User: The target is phenylalanyl-tRNA synthetase subunit alpha from Cytophagales.

Target sequence: MKKDINFPQIEDVFVSVVKDDEGWKVYLLNRTDKSLETVMVTSKGYGVKDGKEQKTSVLRHMMPKIEAGEYALVEPIAEEVFHLNNEYWVSFFIDGQLYDKKYIFVPETIIKENLSFIPELKLQGVLHQ

Starting nanobody, numbered sequentially along its chain: DVQLQESGGGLVQAGGSLRLSCAASGSVDDFNSMGWWRQAPGKEREFVARIFAGGYTLLADSVKGRFTISIDSAENTLALQMNRLKPEDTAVYYCFARDETRYWGQGTQVTVSS

Computed backbone of the complex, before any changes:
């Protein structure tokens, strides 16, 4: 019986929800000095509204490579789901080492008060640490 | 159509310094980011340094503390100050700029002799 695999923690890889002229979009930002290889993102929304459970479809995205300092569009996101938990489970390799991290935008996260400048896109957005 | 032209490359002894410049045909302040990549013979192109709108910078671990990236808006240039050069820094250095599109320069050779 082998032990649980220890995944190293990820710093400098971020998920951001940004607003442009077409609406809101989710981006993955690579602020490391390395390429992210075989990037997988699984997104889902879930929560409770008016006493009822709500869930979105589970969507999966694959991006072969995100170079150092680059970004990738994950998916558009609609304001109608901002009241849910919007979860992004991200995995990738750096130099053959597997990393993963779950990013959750809880209700009240994607709001104007939390917008900041996202330099990579020259747009305003909410950056999940 | 954006054109990027590097200058400042050359031969230098280990421990020396060089300053690379990159002139752009468009305003350097209009890009989301600008930067430098390098390619040694027989190797893949590798990241060196990048500066984003607003002044945020990113440097490769191998050059942190030795290289500094900057934009001179008055001269409309991107610069890379390279100090304490090592033979491992020998490569063709490419200027890079990004808005919705990626733009690359033609490259300038830097050779560091031991």

Model: All structures and binding outcomes here are computed predictions rather than measurements.

User: What do R50S, L58P and F96P do to the nanobody in the first round?

Model: Together they are predicted to weaken binding greatly. In the parent, the best design so far, binder R50 forms a salt bridge with target E70 and hydrogen-bonds to the backbone of target A68 and G69. Binder L58 rests against target R31 and T32, while binder F96 grazes target E70. The variant has no reliable placement. Losing the arginine could be responsible, as could prolines distorting the backbone.

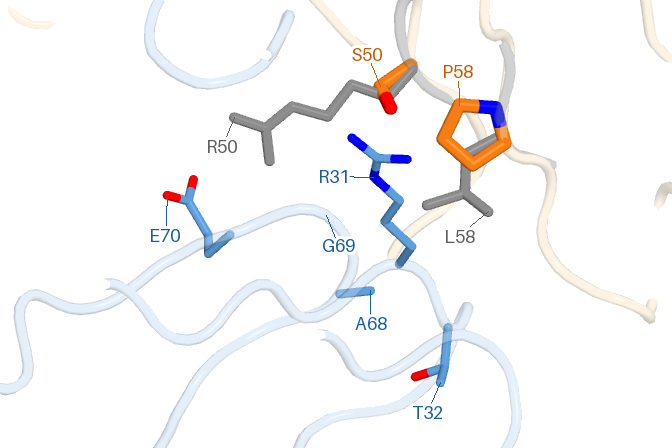
Binder R50S and L58P overlaid on the parent's pose, with old side chains gray, new ones orange, and target R31, T32, A68, G69 and E70 blue. Only one of the repeated predictions is pictured each time, with dashes for its possible hydrogen bonds; the text goes by what most predictions agree on, which may be fewer bonds.

User: What about F52S?

Model: That variant is predicted to bind worse. Binder F52, in CDR2, lies against target G69, P119 and E120. Serine probably cannot cover that surface, though its own contacts are uncertain.

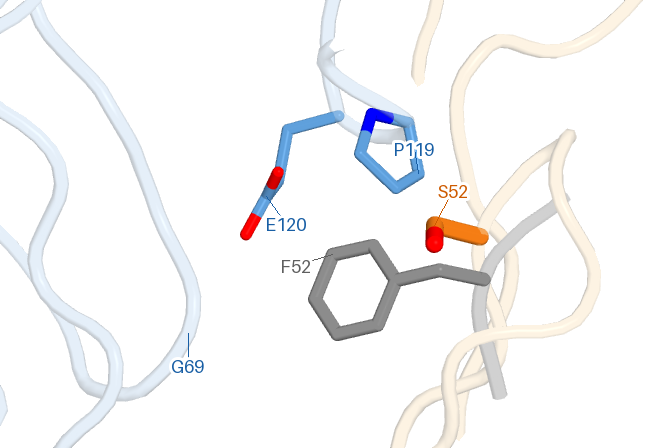
Binder F52S beside target G69, P119 and E120.

User: How does A53V fare?

Model: On this parent, it is predicted to bind far worse. Binder A53 sits against target F117 and K122. Valine adds branched, nonpolar bulk, but no dependable complex emerges, and the contacts do not explain the loss.

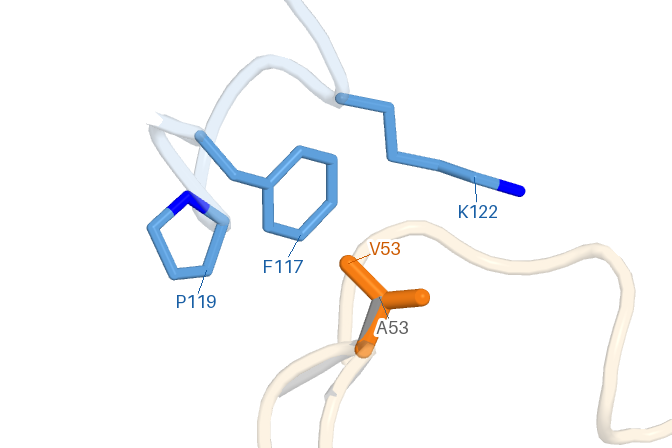
Binder A53V overlaid on the parent's pose, near target F117, P119 and K122.

User: And N32W, in CDR1?

Model: It is predicted to weaken binding sharply. Binder N32 hydrogen-bonds to the backbone of target E120 and fits against that residue and target K122. Tryptophan's placement is unresolved, but its large ring is unlikely to reproduce the small amide's bond.

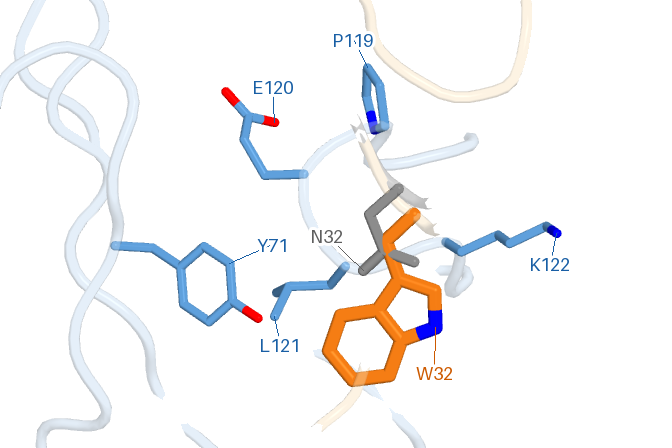
Binder N32W with target Y71 and P119 through K122.

User: What happens with L58A?

Model: The design is predicted to bind much worse. Binder L58 reaches target R31 and T32, and alanine is probably too short to do so. With no trustworthy structure for the variant, that remains an inference.

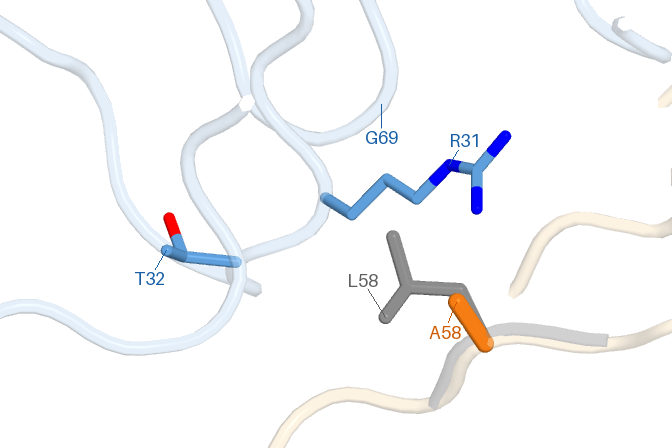
Binder L58A overlaid on the parent's pose, near target R31, T32 and G69.

User: What if F52Q, Y56D and L58E come together?

Model: They are predicted to weaken binding severely. Binder F52 covers target G69, P119 and E120, while binder Y56 and L58 both lean on target R31. Acids might seem to suit that arginine, but the variant finds no convincing fit. Lost nonpolar packing is a plausible cause, though no single substitution can be blamed.

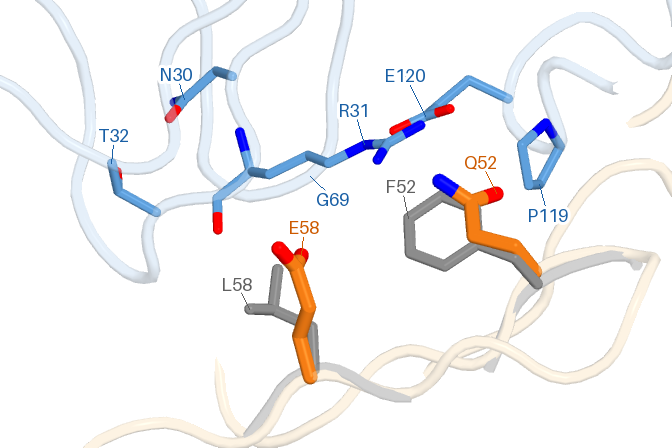
Binder F52Q and L58E overlaid on the parent's pose, near target R31, T32, G69, P119 and E120.

User: How about L59Y?

Model: This variant is predicted to bind far worse. Binder L59 only brushes target D33, and the tyrosine cannot be placed reliably, so the contacts leave the drop unexplained.

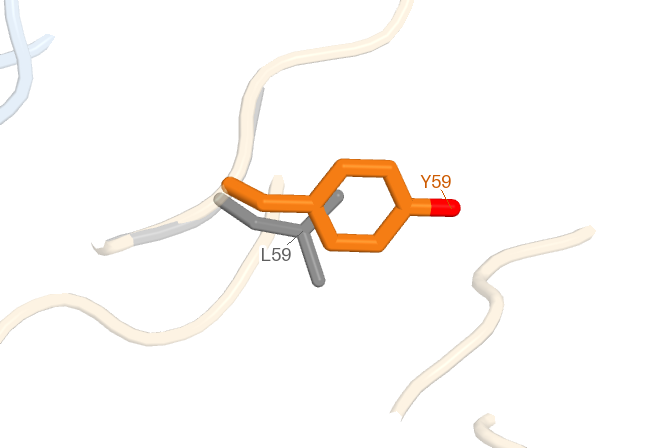
Binder L59Y, with no target residue near enough to draw.

User: What does A53D do?

Model: It is predicted to weaken binding greatly. Aspartate could in principle pair with target K122, but binder A53 also touches target F117. Burying a charge by that ring may be costly, although the new arrangement is uncertain.

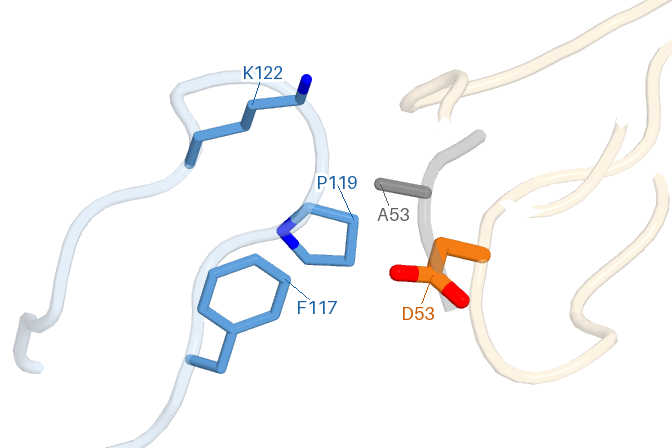
Binder A53D beside target F117, P119 and K122.

User: And the round with D29E?

Model: Predicted binding is about unchanged, so the parent stays. Either acid at binder position 29 only skims target K122. Binder N32 loses its packing against target E120, at no evident cost.

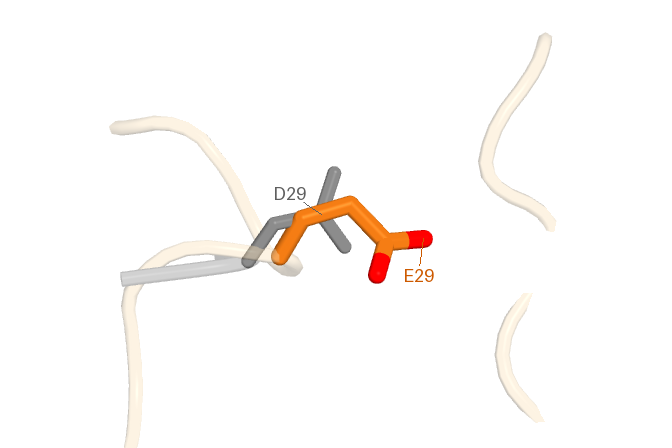
Binder D29E, with no target residue close enough to show.

User: What comes of F96Y, in CDR3?

Model: The variant is predicted to bind worse. Binder F96 has only glancing contact with target E70. The added hydroxyl might disturb that area, but without a credible pose the cause is unclear.

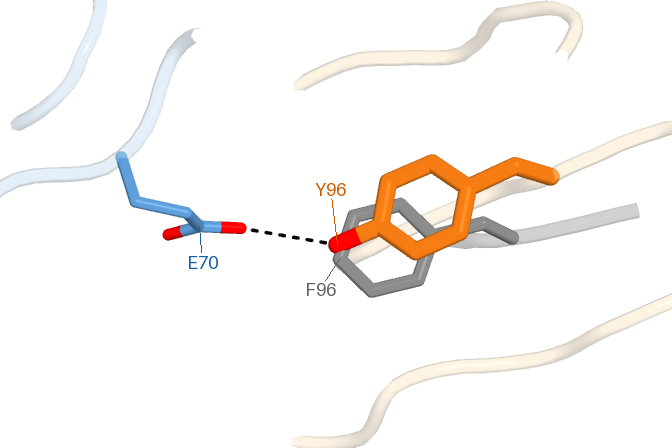
Binder F96Y near target E70.

User: What about F52Y?

Model: It is predicted to bind far better, and this design becomes the parent. Binder Y52 keeps the ring's contacts with target G69, P119 and E120 and adds a hydrogen bond to the G69 backbone. Binder R50 also gains packing against target E70. Glycine leaves its backbone accessible, which probably lets the hydroxyl anchor the ring.

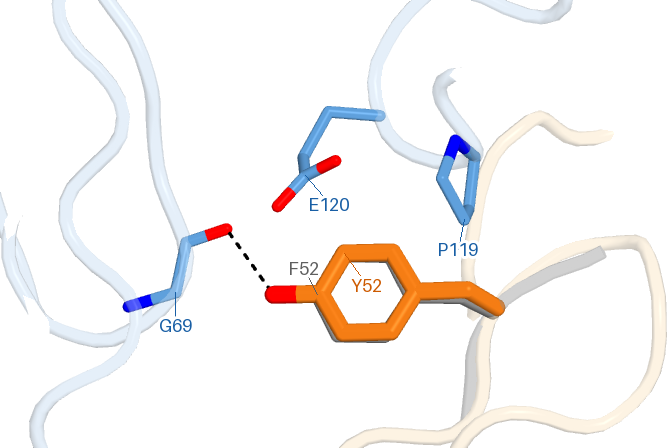
Binder F52Y beside target G69, P119 and E120.

User: How do Y52W, Y56F and R98Y fare on that parent?

Model: They are predicted to weaken binding markedly. Binder Y52 loses the hydroxyl that bonds to target G69, and binder Y56, against target R31, loses its own. Replacing binder R98 removes a salt bridge to target E70 and its hydrogen bond to target Y71. The lost polar links are likely causes, but the variant's contacts are unresolved.

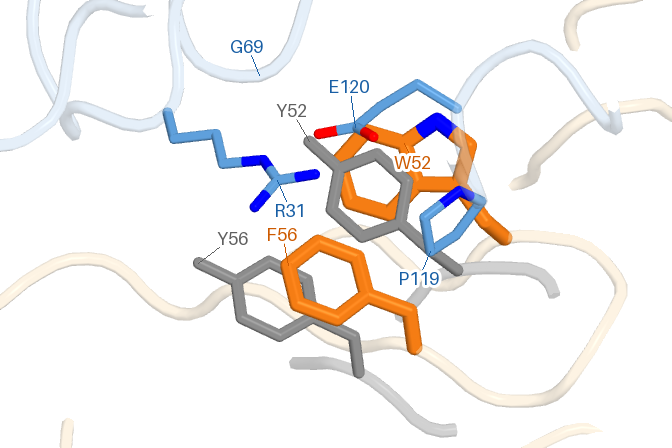
Binder Y52W and Y56F with target R31, G69, P119 and E120.

User: And Y56L alone?

Model: It is predicted to strengthen binding and is carried forward. Binder L56 lies against target R31, as the tyrosine does before it. Leucine may fit the arginine's hydrocarbon stem better, though no new contact accounts for the gain.

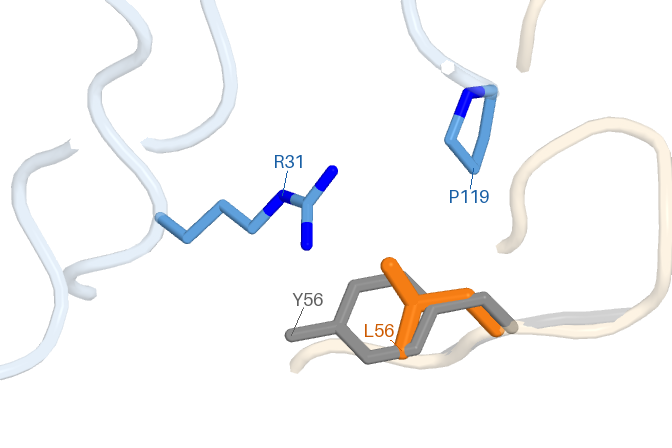
Binder Y56L with target R31 and P119.

User: What do A53V, T101N and R102K do together?

Model: The combination is predicted to bind better, and all three enter the parent. Binder A53 by now sits against only target K122, whereas V53 also reaches target F117 and P119. Binder position 101 makes no lasting contact either way. Binder K102 just grazes target E70, giving up R102's salt bridge, and binder L58 loses contact with target T32.

The wider nonpolar contact may outweigh those losses. Yet A53V alone is predicted to weaken binding greatly in the starting design, so its effect appears to depend on other substitutions, and it cannot take sole credit.

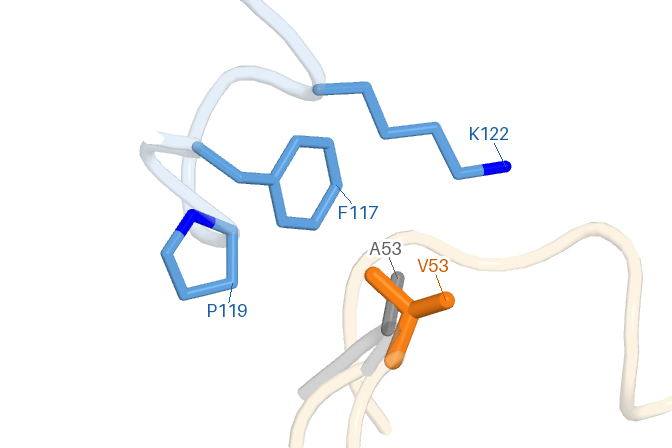
Binder A53V beside target F117, P119 and K122.

User: What about F31Y, Y52W and V53A?

Model: That design is predicted to bind much worse. Binder W52 still covers target G69, P119 and E120 but lacks the backbone hydrogen bond. Binder A53 scarcely reaches target F117, P119 and K122, and binder R98 stops packing against target Y71. Either ring at binder position 31 only brushes target K122, so the other two substitutions seem the likelier causes.

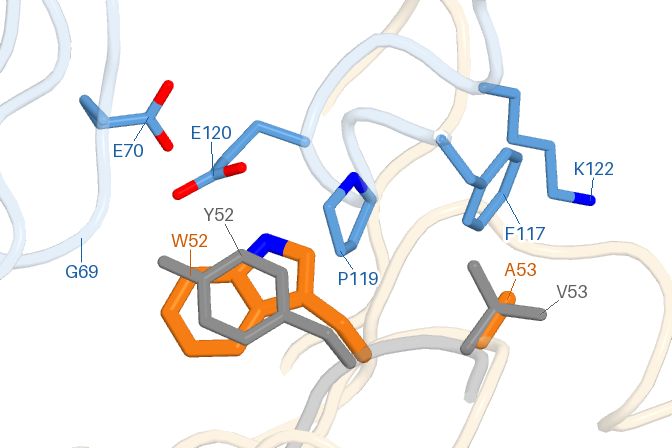
Binder Y52W and V53A with target G69, E70, F117, P119, E120 and K122.

User: And F31L, Y52F and R98Q?

Model: These are predicted to weaken binding greatly. Binder F31 hardly meets target K122, but Y52F removes the hydroxyl that bonds to target G69, and R98Q removes a charge paired with target E70. Those losses plausibly matter most, though they are not separated and the variant has no reliable pose.

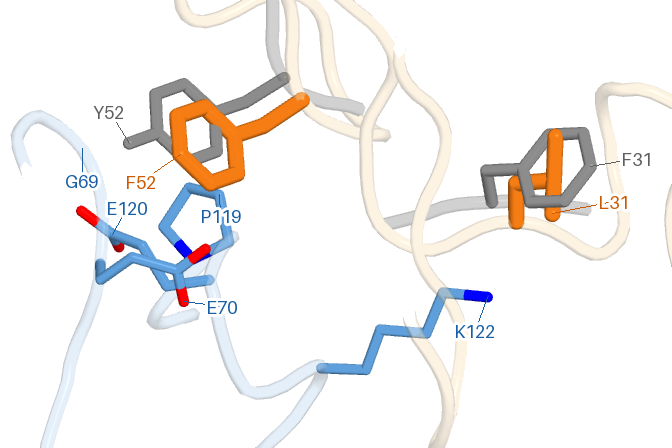
Binder Y52F and F31L with target G69, E70, P119, E120 and K122.

User: Which design is best overall?

Model: The one carrying F52Y, A53V, Y56L, T101N and R102K. It is predicted to bind far better than the start, with a confidently modelled interface.

Its sequence: DVQLQESGGGLVQAGGSLRLSCAASGSVDDFNSMGWWRQAPGKEREFVARIYVGGLTLLADSVKGRFTISIDSAENTLALQMNRLKPEDTAVYYCFARDENKYWGQGTQVTVSS

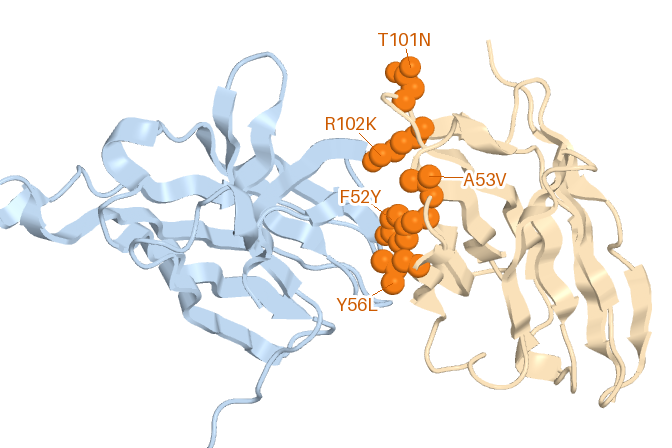
The whole final complex, with the target pale blue, the binder pale orange and side chains that differ from the start as orange spheres.

User: What does this target want from a binder?

Model: The predictions favor an interface centered on CDR2. The clearest preference is tyrosine at binder position 52, covering target G69, P119 and E120 while bonding to the G69 backbone. Leucines at binder positions 56 and 58 suit target R31. Binder position 53 favors a compact nonpolar residue against target F117, P119 and K122, with valine favored only alongside other substitutions.

Around that core, the best design keeps binder R50 and R98 paired with target E70, though neither is tested alone, and binder N32 bonded to the backbone of target E120. The salt bridge from binder R102 appears dispensable. Binder framework residues add untested contacts, W37 with target E67 and F47 with target D33 and A68.

On the binder, the predictions disfavor serine at 52, aspartate at 53, alanine at 58, tryptophan at 32, tyrosine at 59 or 96, and combinations that give up R50, Y52 or R98.